Client: What is the target, and where does the binder sit?

Consultant: It is a bacterial HTH hxlR-type domain-containing protein. The site is a largely nonpolar surface of helices and loops, with charged residues around it. Every structure and every change in binding here comes from a computational model, and none is measured.

Client: The target sequence is: MLILIALAAGPGRFSAVARMIPDISKRMLTQTFRDLERDGLIARTVFPTKPPSVEYRLTPLGSALLDPLAHLVGWAEQNHAAIQEARRRFEAGSVPDGKPDAFAPRSSADVSAD

The starting design, a helical minibinder of 89 residues, is: HHQEEEEKEEIRILRILFFLATLRYYVAIRRIDAEEEKTEEVRGRRERVFSKYSLVLSLFATRLVSLYRRLGDEEDARAIERQFRALFQ

Predicted structure:
């Protein structure tokens, strides 16, 4: 049951995809669809309706990308408890605040002002 | 020399991954929310989906925001933050 099963089971319009994601930037979504199409991960079809309609579907290559993504999500699931415990130990040892930062997880990624 | 081009390519890849994971999350949540009964079991499944996807999405969003801001693309950085923050609404 993958997100892209809906696209694979039938073509999806840009507006239907945009409605699935609250607060998505339409400009950024347009850019992402361009990049996906350029890389051969989705295909678009233009139908001669009034007005013309455009639909997108996964290609075989696009469907294959779902496998490494699922492995990453699976790793996150398997290691969630260990990561939360590591965060608790770090916060107890450095600052007695105790409040978790819901936006900036305690991965090796650094969001300081680079 | 080629550092900016490498950062732009990383942005493109992360944007694709962020989009796909975000879409997969919301499809999963909508399927759970379409269930007629809101039992403790249903709420537990919803929390587990949120927990695993929010971790992955936060990793992508954190790096994307950093890269956009390094390139001076504040509007795009804010767009990523807004979209990620919506998970908690």
């Amino acid at each position: 049951m993958l997100i892209l099963i809906a696209l694979a089971a039938g073509p999806g319009r840009f507006s239907a995809v945009a409605r699935m994601i609250p607060d998505i930037s339409k400009r950024m979504l347009t850019q992402t669809f361009r990049d996906l199409e350029r890389d051969g991960l989705i295909a678009r079809t233009v139908f001669p309706t009034k007005p013309p309609s455009v639909e997108y579907r996964l290609t075989p290559l696009g469907s294959a990308l779902l496998d490494p993504l699922a492995h990453l999500v699976g790793w996150a699931e398997q290691n969630h408890a260990a990561i939360q415990e590591a965060r608790r130990r770090f916060e107890a040892g450095s600052v007695p605040d105790g409040k978790p930062d819901a936006f900036a997880p305690r991965s090796s990624a650094d969001v300081s002002a680079d | 020399h080629h550092q900016e081009e490498e950062e732009k390519e990383e942005i493109r890849i992360l944007r694709i991954l962020f989009f796909l994971a975000t879409l997969r999350y919301y499809v999963a949540i909508r399927r759970i929310d379409a269930e007629e009964e809101k039992t403790e079991e249903v709420r537990g499944r919803r929390e587990r989906v949120f927990s695993k996807y929010s971790l992955v999405l936060s990793l992508f969003a954190t790096r994307l925001v950093s890269l956009y801001r390094r390139l001076g693309d504040e509007e795009d950085a804010r767009a990523i933050e807004r979209q990620f923050r919506a998970l908690f609404q």

Each mutant is compared with the parent, the best binder so far. What happens with Tyr26 to Glu, Tyr53 to Phe and Glu75 to Asp?

Consultant: The set is computed to be unfavorable. In the parent, Tyr26 in helix 1 rests against the target's Ile21 and Pro22, Tyr53 in helix 2 meets its Val73, and Glu75 in helix 3 grazes its Arg27. A charge at 26 may suit those nonpolar neighbors poorly, but the mutant cannot be placed reliably.

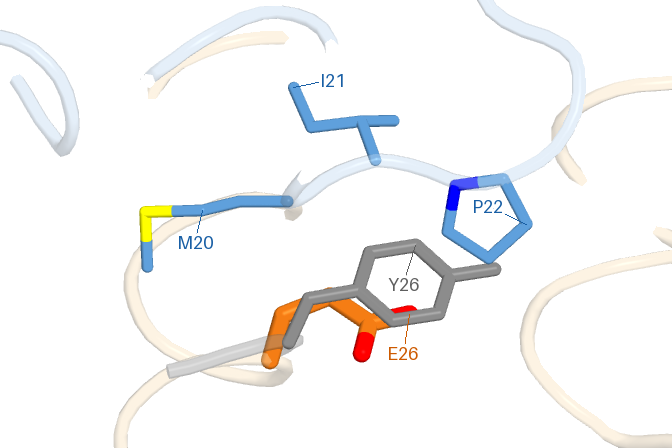
Tyr26 to Glu, with the old side chain gray, the new one orange, and target Met20, Ile21 and Pro22 blue. Dashes in these pictures mark polar contacts in a single prediction; the text follows the consensus of the predictions, so the two can differ.

Client: What about Phe50 to Arg with Lys52 to Arg, in helix 2?

Consultant: The modelled interaction gets weaker. The parent's Phe50 has no steady partner, while Lys52 touches target Val73 and forms a salt bridge with target Glu77. The mutant's position is uncertain, so contacts cannot explain the loss.

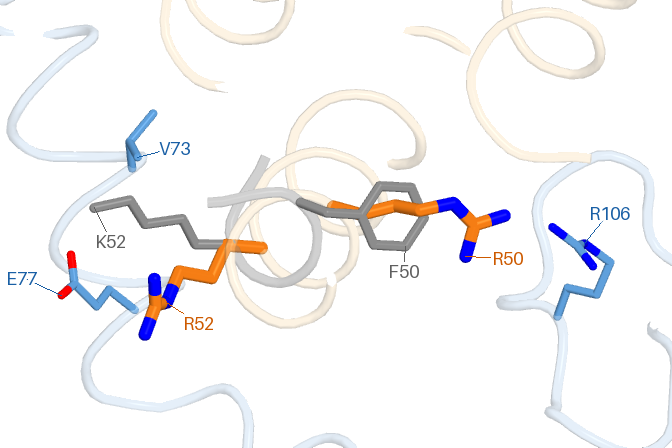
Lys52 to Arg and Phe50 to Arg, with target Val73, Glu77 and Arg106.

Client: And Arg30 to Thr with Lys52 to Phe?

Consultant: That is predicted to be strongly deleterious. Arg30, in helix 1, lies against target Met20 in the parent. Threonine may be too short to reach it, or a ring at 52 may fit badly beside target Glu77. Without a dependable structure, both are guesses.

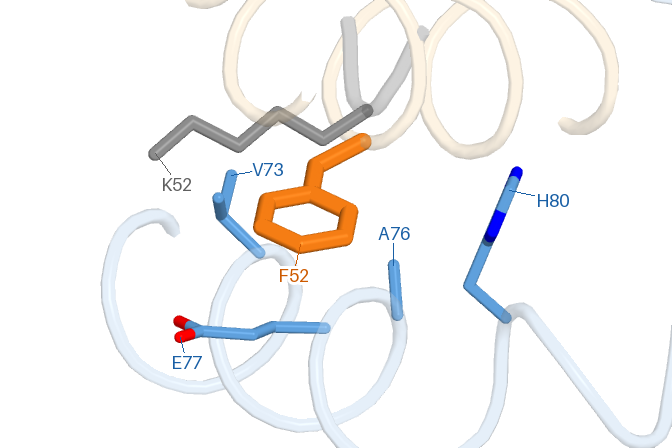
Lys52 to Phe, with target Val73, Ala76, Glu77 and His80.

Client: How do Arg15 to Glu, Leu59 to Phe and Phe84 to Trp fare?

Consultant: The modelled interaction gets much weaker. The parent's Arg15, in helix 1, forms a salt bridge with target Asp35 and a hydrogen bond to target Thr32. Leu59 has no steady contact, and Phe84 meets target Phe103. Glutamate would plausibly repel Asp35, but the mutant's placement is unreliable and the bulkier rings may contribute.

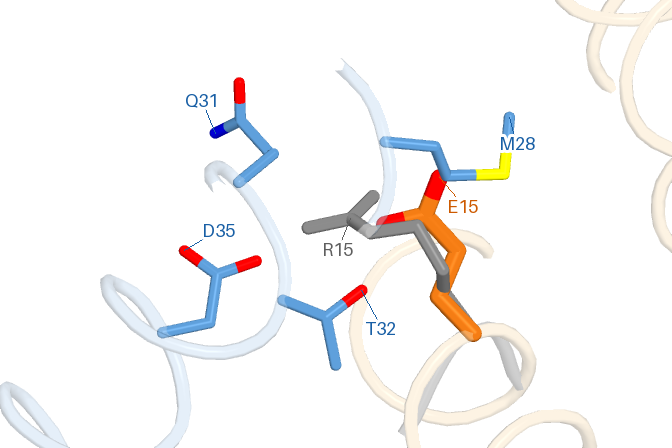
Arg15 to Glu laid onto the parent's pose, with target Met28, Gln31, Thr32 and Asp35.

Client: What of Arg24 to Trp, Tyr53 to Val and Leu55 to Val?

Consultant: Together they are computed to be unfavorable. Arg24, in helix 1, lies against target Ile3 and Ala70, whereas tryptophan only brushes Ala70. Val53 keeps little of tyrosine's contact with target Val73, though Val55 still meets target Ala76. Looser packing is a likely cause.

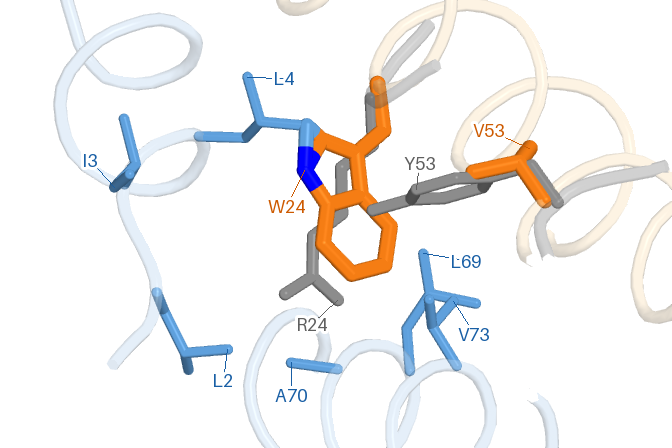
Arg24 to Trp and Tyr53 to Val, with target Ile3, Ala70 and Val73.

Client: And Leu20 to Val with Ala86 to Ile?

Consultant: This pair is predicted to be strongly deleterious. In the parent, Leu20 in helix 1 touches target Leu65, and Ala86 in helix 3 sits against target Pro22 and Asp23. Valine may fall short, or isoleucine may crowd that loop, but no trustworthy arrangement emerges to tell us.

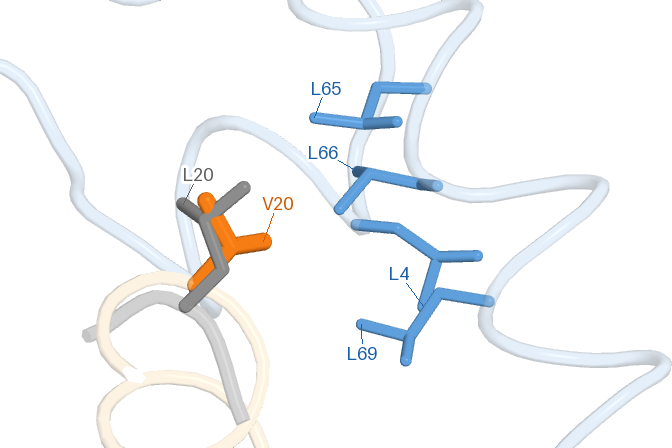
Leu20 to Val, with target Leu4, Leu65, Leu66 and Leu69.

Client: What does Arg24 to Met do?

Consultant: The modelled interaction gets much stronger, and this mutant replaces the starting design as the parent. Where arginine meets target Ile3 and Ala70, methionine meets Leu69 and Ala70. The binder's Ile16, Phe19 and Leu20 also gain contacts, although its Arg15 loses the hydrogen bond to target Thr32. A flexible, uncharged chain probably settles into this nonpolar patch without the cost of burying a charge.

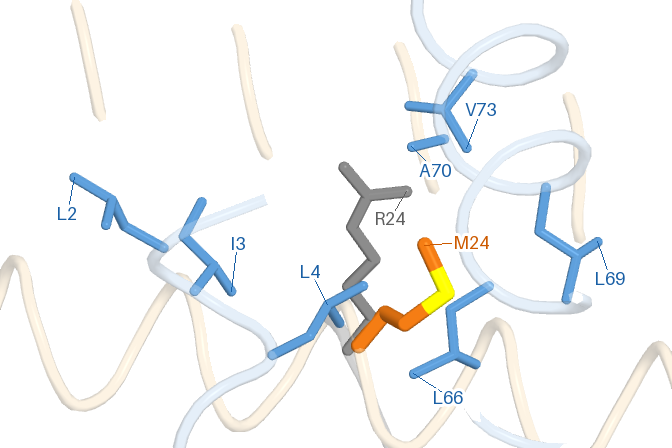
Arg24 to Met, with target Ile3, Leu66, Leu69 and Ala70.

Client: How about Phe50 to Tyr with Lys52 to Ser?

Consultant: The pair is computed to be favorable, and both are carried forward. Phe50 only grazes target Arg106, while tyrosine lies against both Arg106 and Val111. Ser52 touches target Ala76 and Glu77 without lysine's salt bridge, and the binder's Arg48 now reaches Glu77. The bridge from 52 thus seems dispensable, though neither mutation can be credited alone.

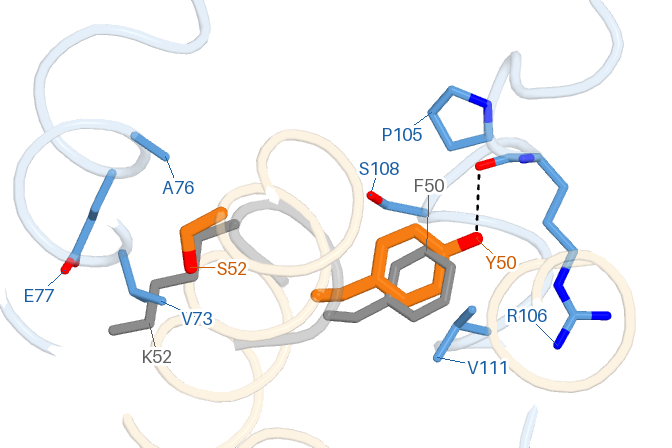
Lys52 to Ser and Phe50 to Tyr, with target Ala76, Glu77, Arg106 and Val111.

Client: And Met24 to Leu with Tyr26 to Arg?

Consultant: They are computed to be highly unfavorable. In this parent Met24 spans target Ile3, Leu66, Leu69 and Ala70, while leucine keeps only Leu69. Arg26 gains a salt bridge with target Asp23 but gives up tyrosine's contacts with target Met20 and Pro22, including a hydrogen bond to the Met20 backbone. The bridge apparently cannot repay the lost packing.

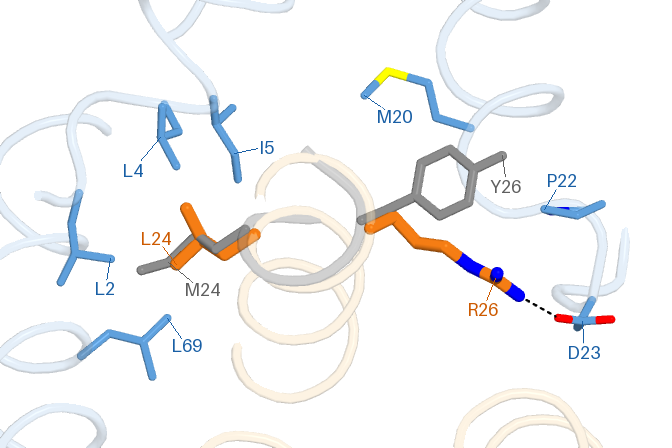
Met24 to Leu and Tyr26 to Arg, with target Met20, Pro22, Asp23 and Leu69.

Client: What about Tyr26 to Ile, Arg31 to Val and Ala79 to Asp?

Consultant: These are predicted to be beneficial, giving a new parent. Ile26 trades the backbone hydrogen bond for a nonpolar seat on target Val17, Met20 and Ile21. Val31 largely gives up arginine's contact with target Leu2. In helix 3, Asp79 hydrogen-bonds to target Ser25, which alanine only skims. Any of these could drive the gain.

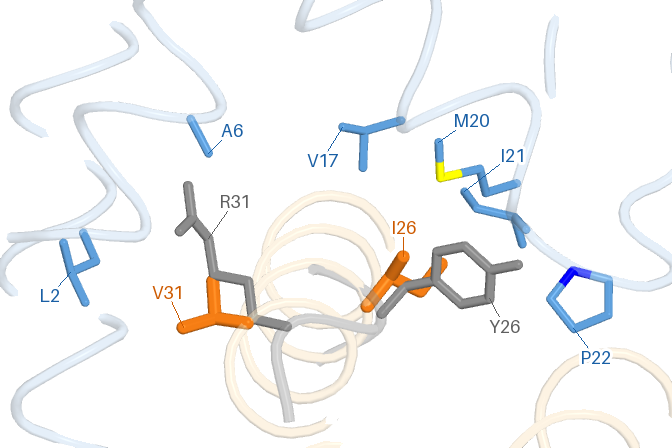
Tyr26 to Ile and Arg31 to Val, with target Leu2, Val17, Met20 and Ile21.

Client: What does Leu20 to Arg do?

Consultant: The modelled interaction gets far weaker. Leu20 nestles among target Phe14, Leu36, Leu65, Leu66 and Leu69, and arginine retains only Leu66 and Leu69. The binder's Phe19 and Leu23 also lose touch with Phe14. A charge in this hydrophobic pocket probably disturbs the neighboring fit too.

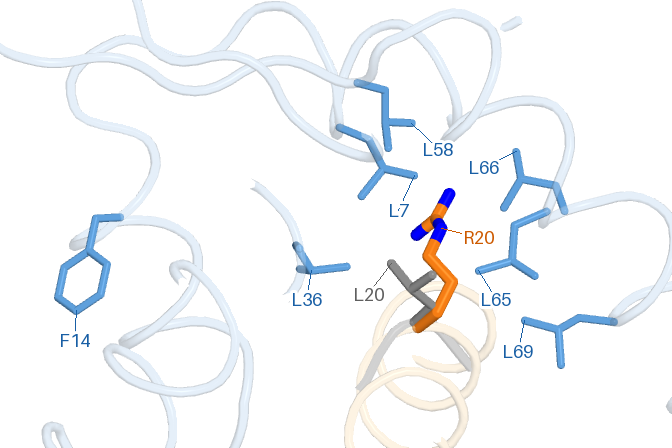
Leu20 to Arg, with target Phe14, Leu36, Leu65, Leu66 and Leu69.

Client: And Glu47 to Asp, in helix 2?

Consultant: It is predicted to be neutral, so the parent stays. Glu47 hydrogen-bonds to target Ser108, while the shorter aspartate finds no lasting partner. That bond seems to contribute little.

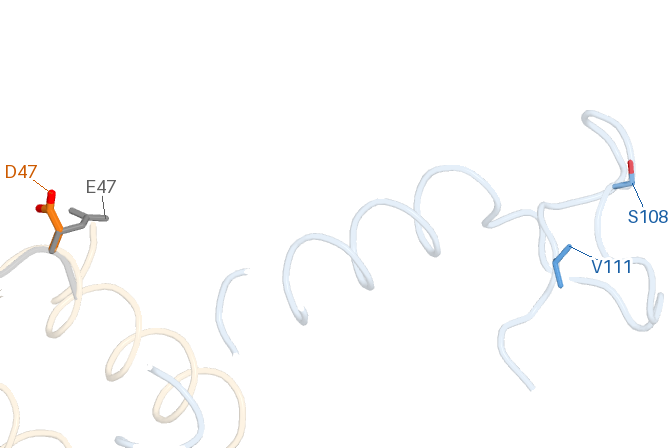
Glu47 to Asp, with target Ser108 and Val111.

Client: How do Ala21 to Met, Asp76 to Glu and Asp79 to Tyr fare?

Consultant: The modelled interaction is about unchanged, and none is kept. Met21 reaches target Leu69 and Val73, where alanine just brushes Leu69. Glu76 preserves the salt bridge with target Arg27. Tyr79 covers target Ile24, Ser25 and Met28, with its hydrogen bond going to the Ser25 backbone. Contacts lost by the binder's Ile16, Phe19 and Tyr50 may offset these additions.

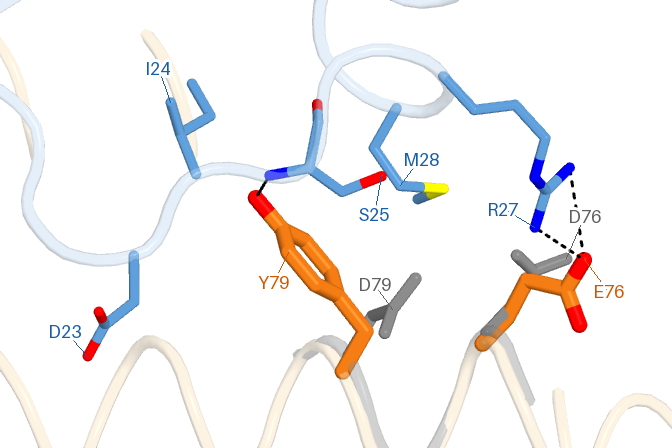
Asp79 to Tyr and Asp76 to Glu, with target Ile24, Ser25, Arg27 and Met28.

Client: What of Leu23 to Val, Phe60 to Leu and Glu81 to Lys?

Consultant: The combination is predicted to be neutral, leaving the parent in place. In helix 1, Val23 keeps target Leu7 and Val17 but loses Phe14, Ala18 and Ile21. In helix 2, Leu60 lets go of target Leu69 and Leu72. In helix 3, Lys81 holds target Phe103 but not Ala102. The contacts do not explain why these losses are tolerated.

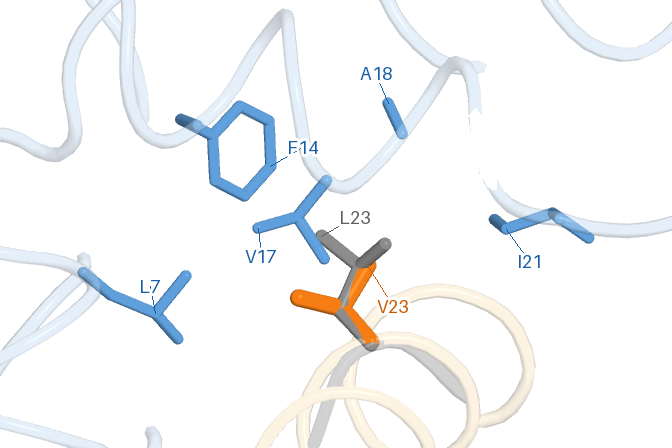
Leu23 to Val, with target Leu7, Phe14, Val17, Ala18 and Ile21.

Client: And Asp79 to His?

Consultant: Computed binding stays about level, so aspartate remains. Histidine exchanges the hydrogen bond to target Ser25 for contact with Ile24, Ser25 and Met28. Meanwhile the binder's Ile80 and Gln83 lose Met28 and Ile24 respectively, so the ring may simply take over its neighbors' role.

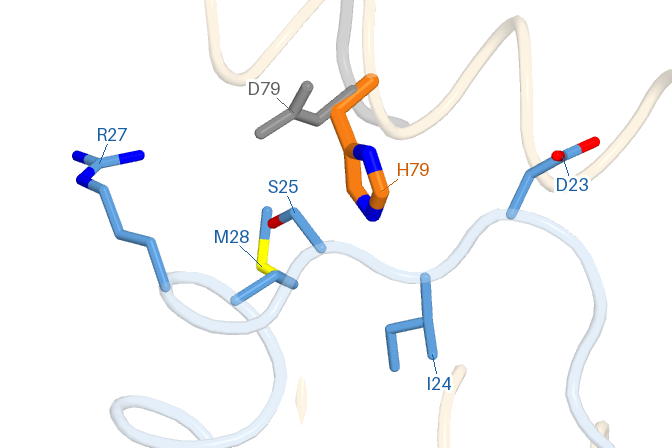
Asp79 to His, with target Ile24, Ser25 and Met28.

Client: What about Phe19 to Ile with Met24 to Phe?

Consultant: The pair is predicted to be strongly deleterious. Phe19, in helix 1, fills a pocket of target Phe14, Ile21, Ile24, Leu29, Thr32, Phe33 and Leu36, whereas isoleucine reaches only Thr32. Phe24 keeps target Leu66 and Leu69 but swaps Ile3 and Ala70 for Leu4 and Leu7. The vacated pocket is a plausible cause, though the ring at 24 may share the blame.

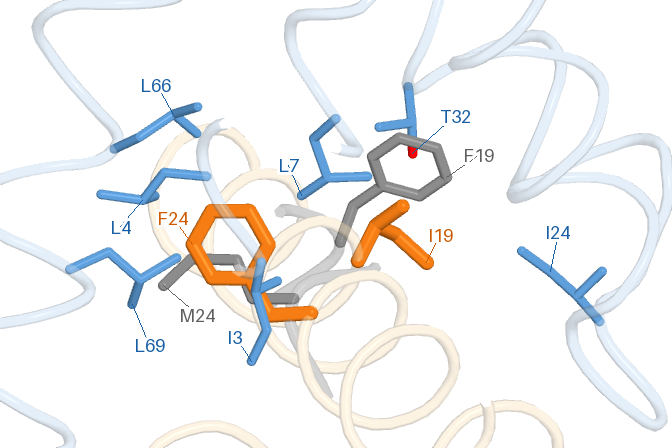
Phe19 to Ile and Met24 to Phe, with target Leu4, Leu7, Thr32, Leu66 and Leu69.

Client: Which design comes out best overall?

Consultant: The one carrying Arg24 to Met, Tyr26 to Ile, Arg31 to Val, Phe50 to Tyr, Lys52 to Ser and Ala79 to Asp. Its modelled interaction is much stronger than the starting design's, and its interface is predicted with confidence.

Its sequence is: HHQEEEEKEEIRILRILFFLATLMYIVAIRVIDAEEEKTEEVRGRRERVYSSYSLVLSLFATRLVSLYRRLGDEEDARDIERQFRALFQ

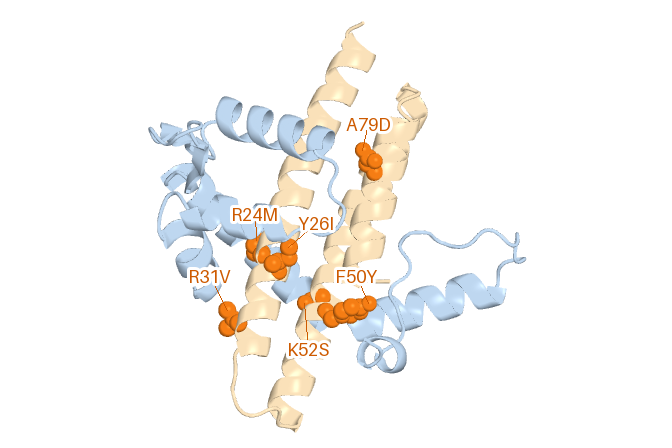
The whole final complex, with the target pale blue, the binder pale orange and side chains that differ from the start as orange spheres.

Client: So what does this target want from a binder?

Consultant: The predictions favor a hydrophobic face on binder helix 1: a large ring at Phe19, leucine at 20, flexible methionine at 24 and a nonpolar residue such as isoleucine at 26, supported by Ile16, Leu23 and Val27. The evidence is cleanest at 20 and 24, where single mutations isolate the effect.

Around that core, the favored design pairs Arg15 with target Asp35, Arg48 with target Glu77 and Asp76 with target Arg27, and combines Tyr50 with a small serine at 52. Binder positions 47 and 79 look tolerant, and extra contact at 79 brings no predicted gain.

Above all, the predictions argue against charge at 20 or 24. Less certainly, since these mutations come in groups, they disfavor shrinking 19 or 20, leucine or aromatic rings at 24, charge at 26, bulk at 52 and reversing the charge at 15.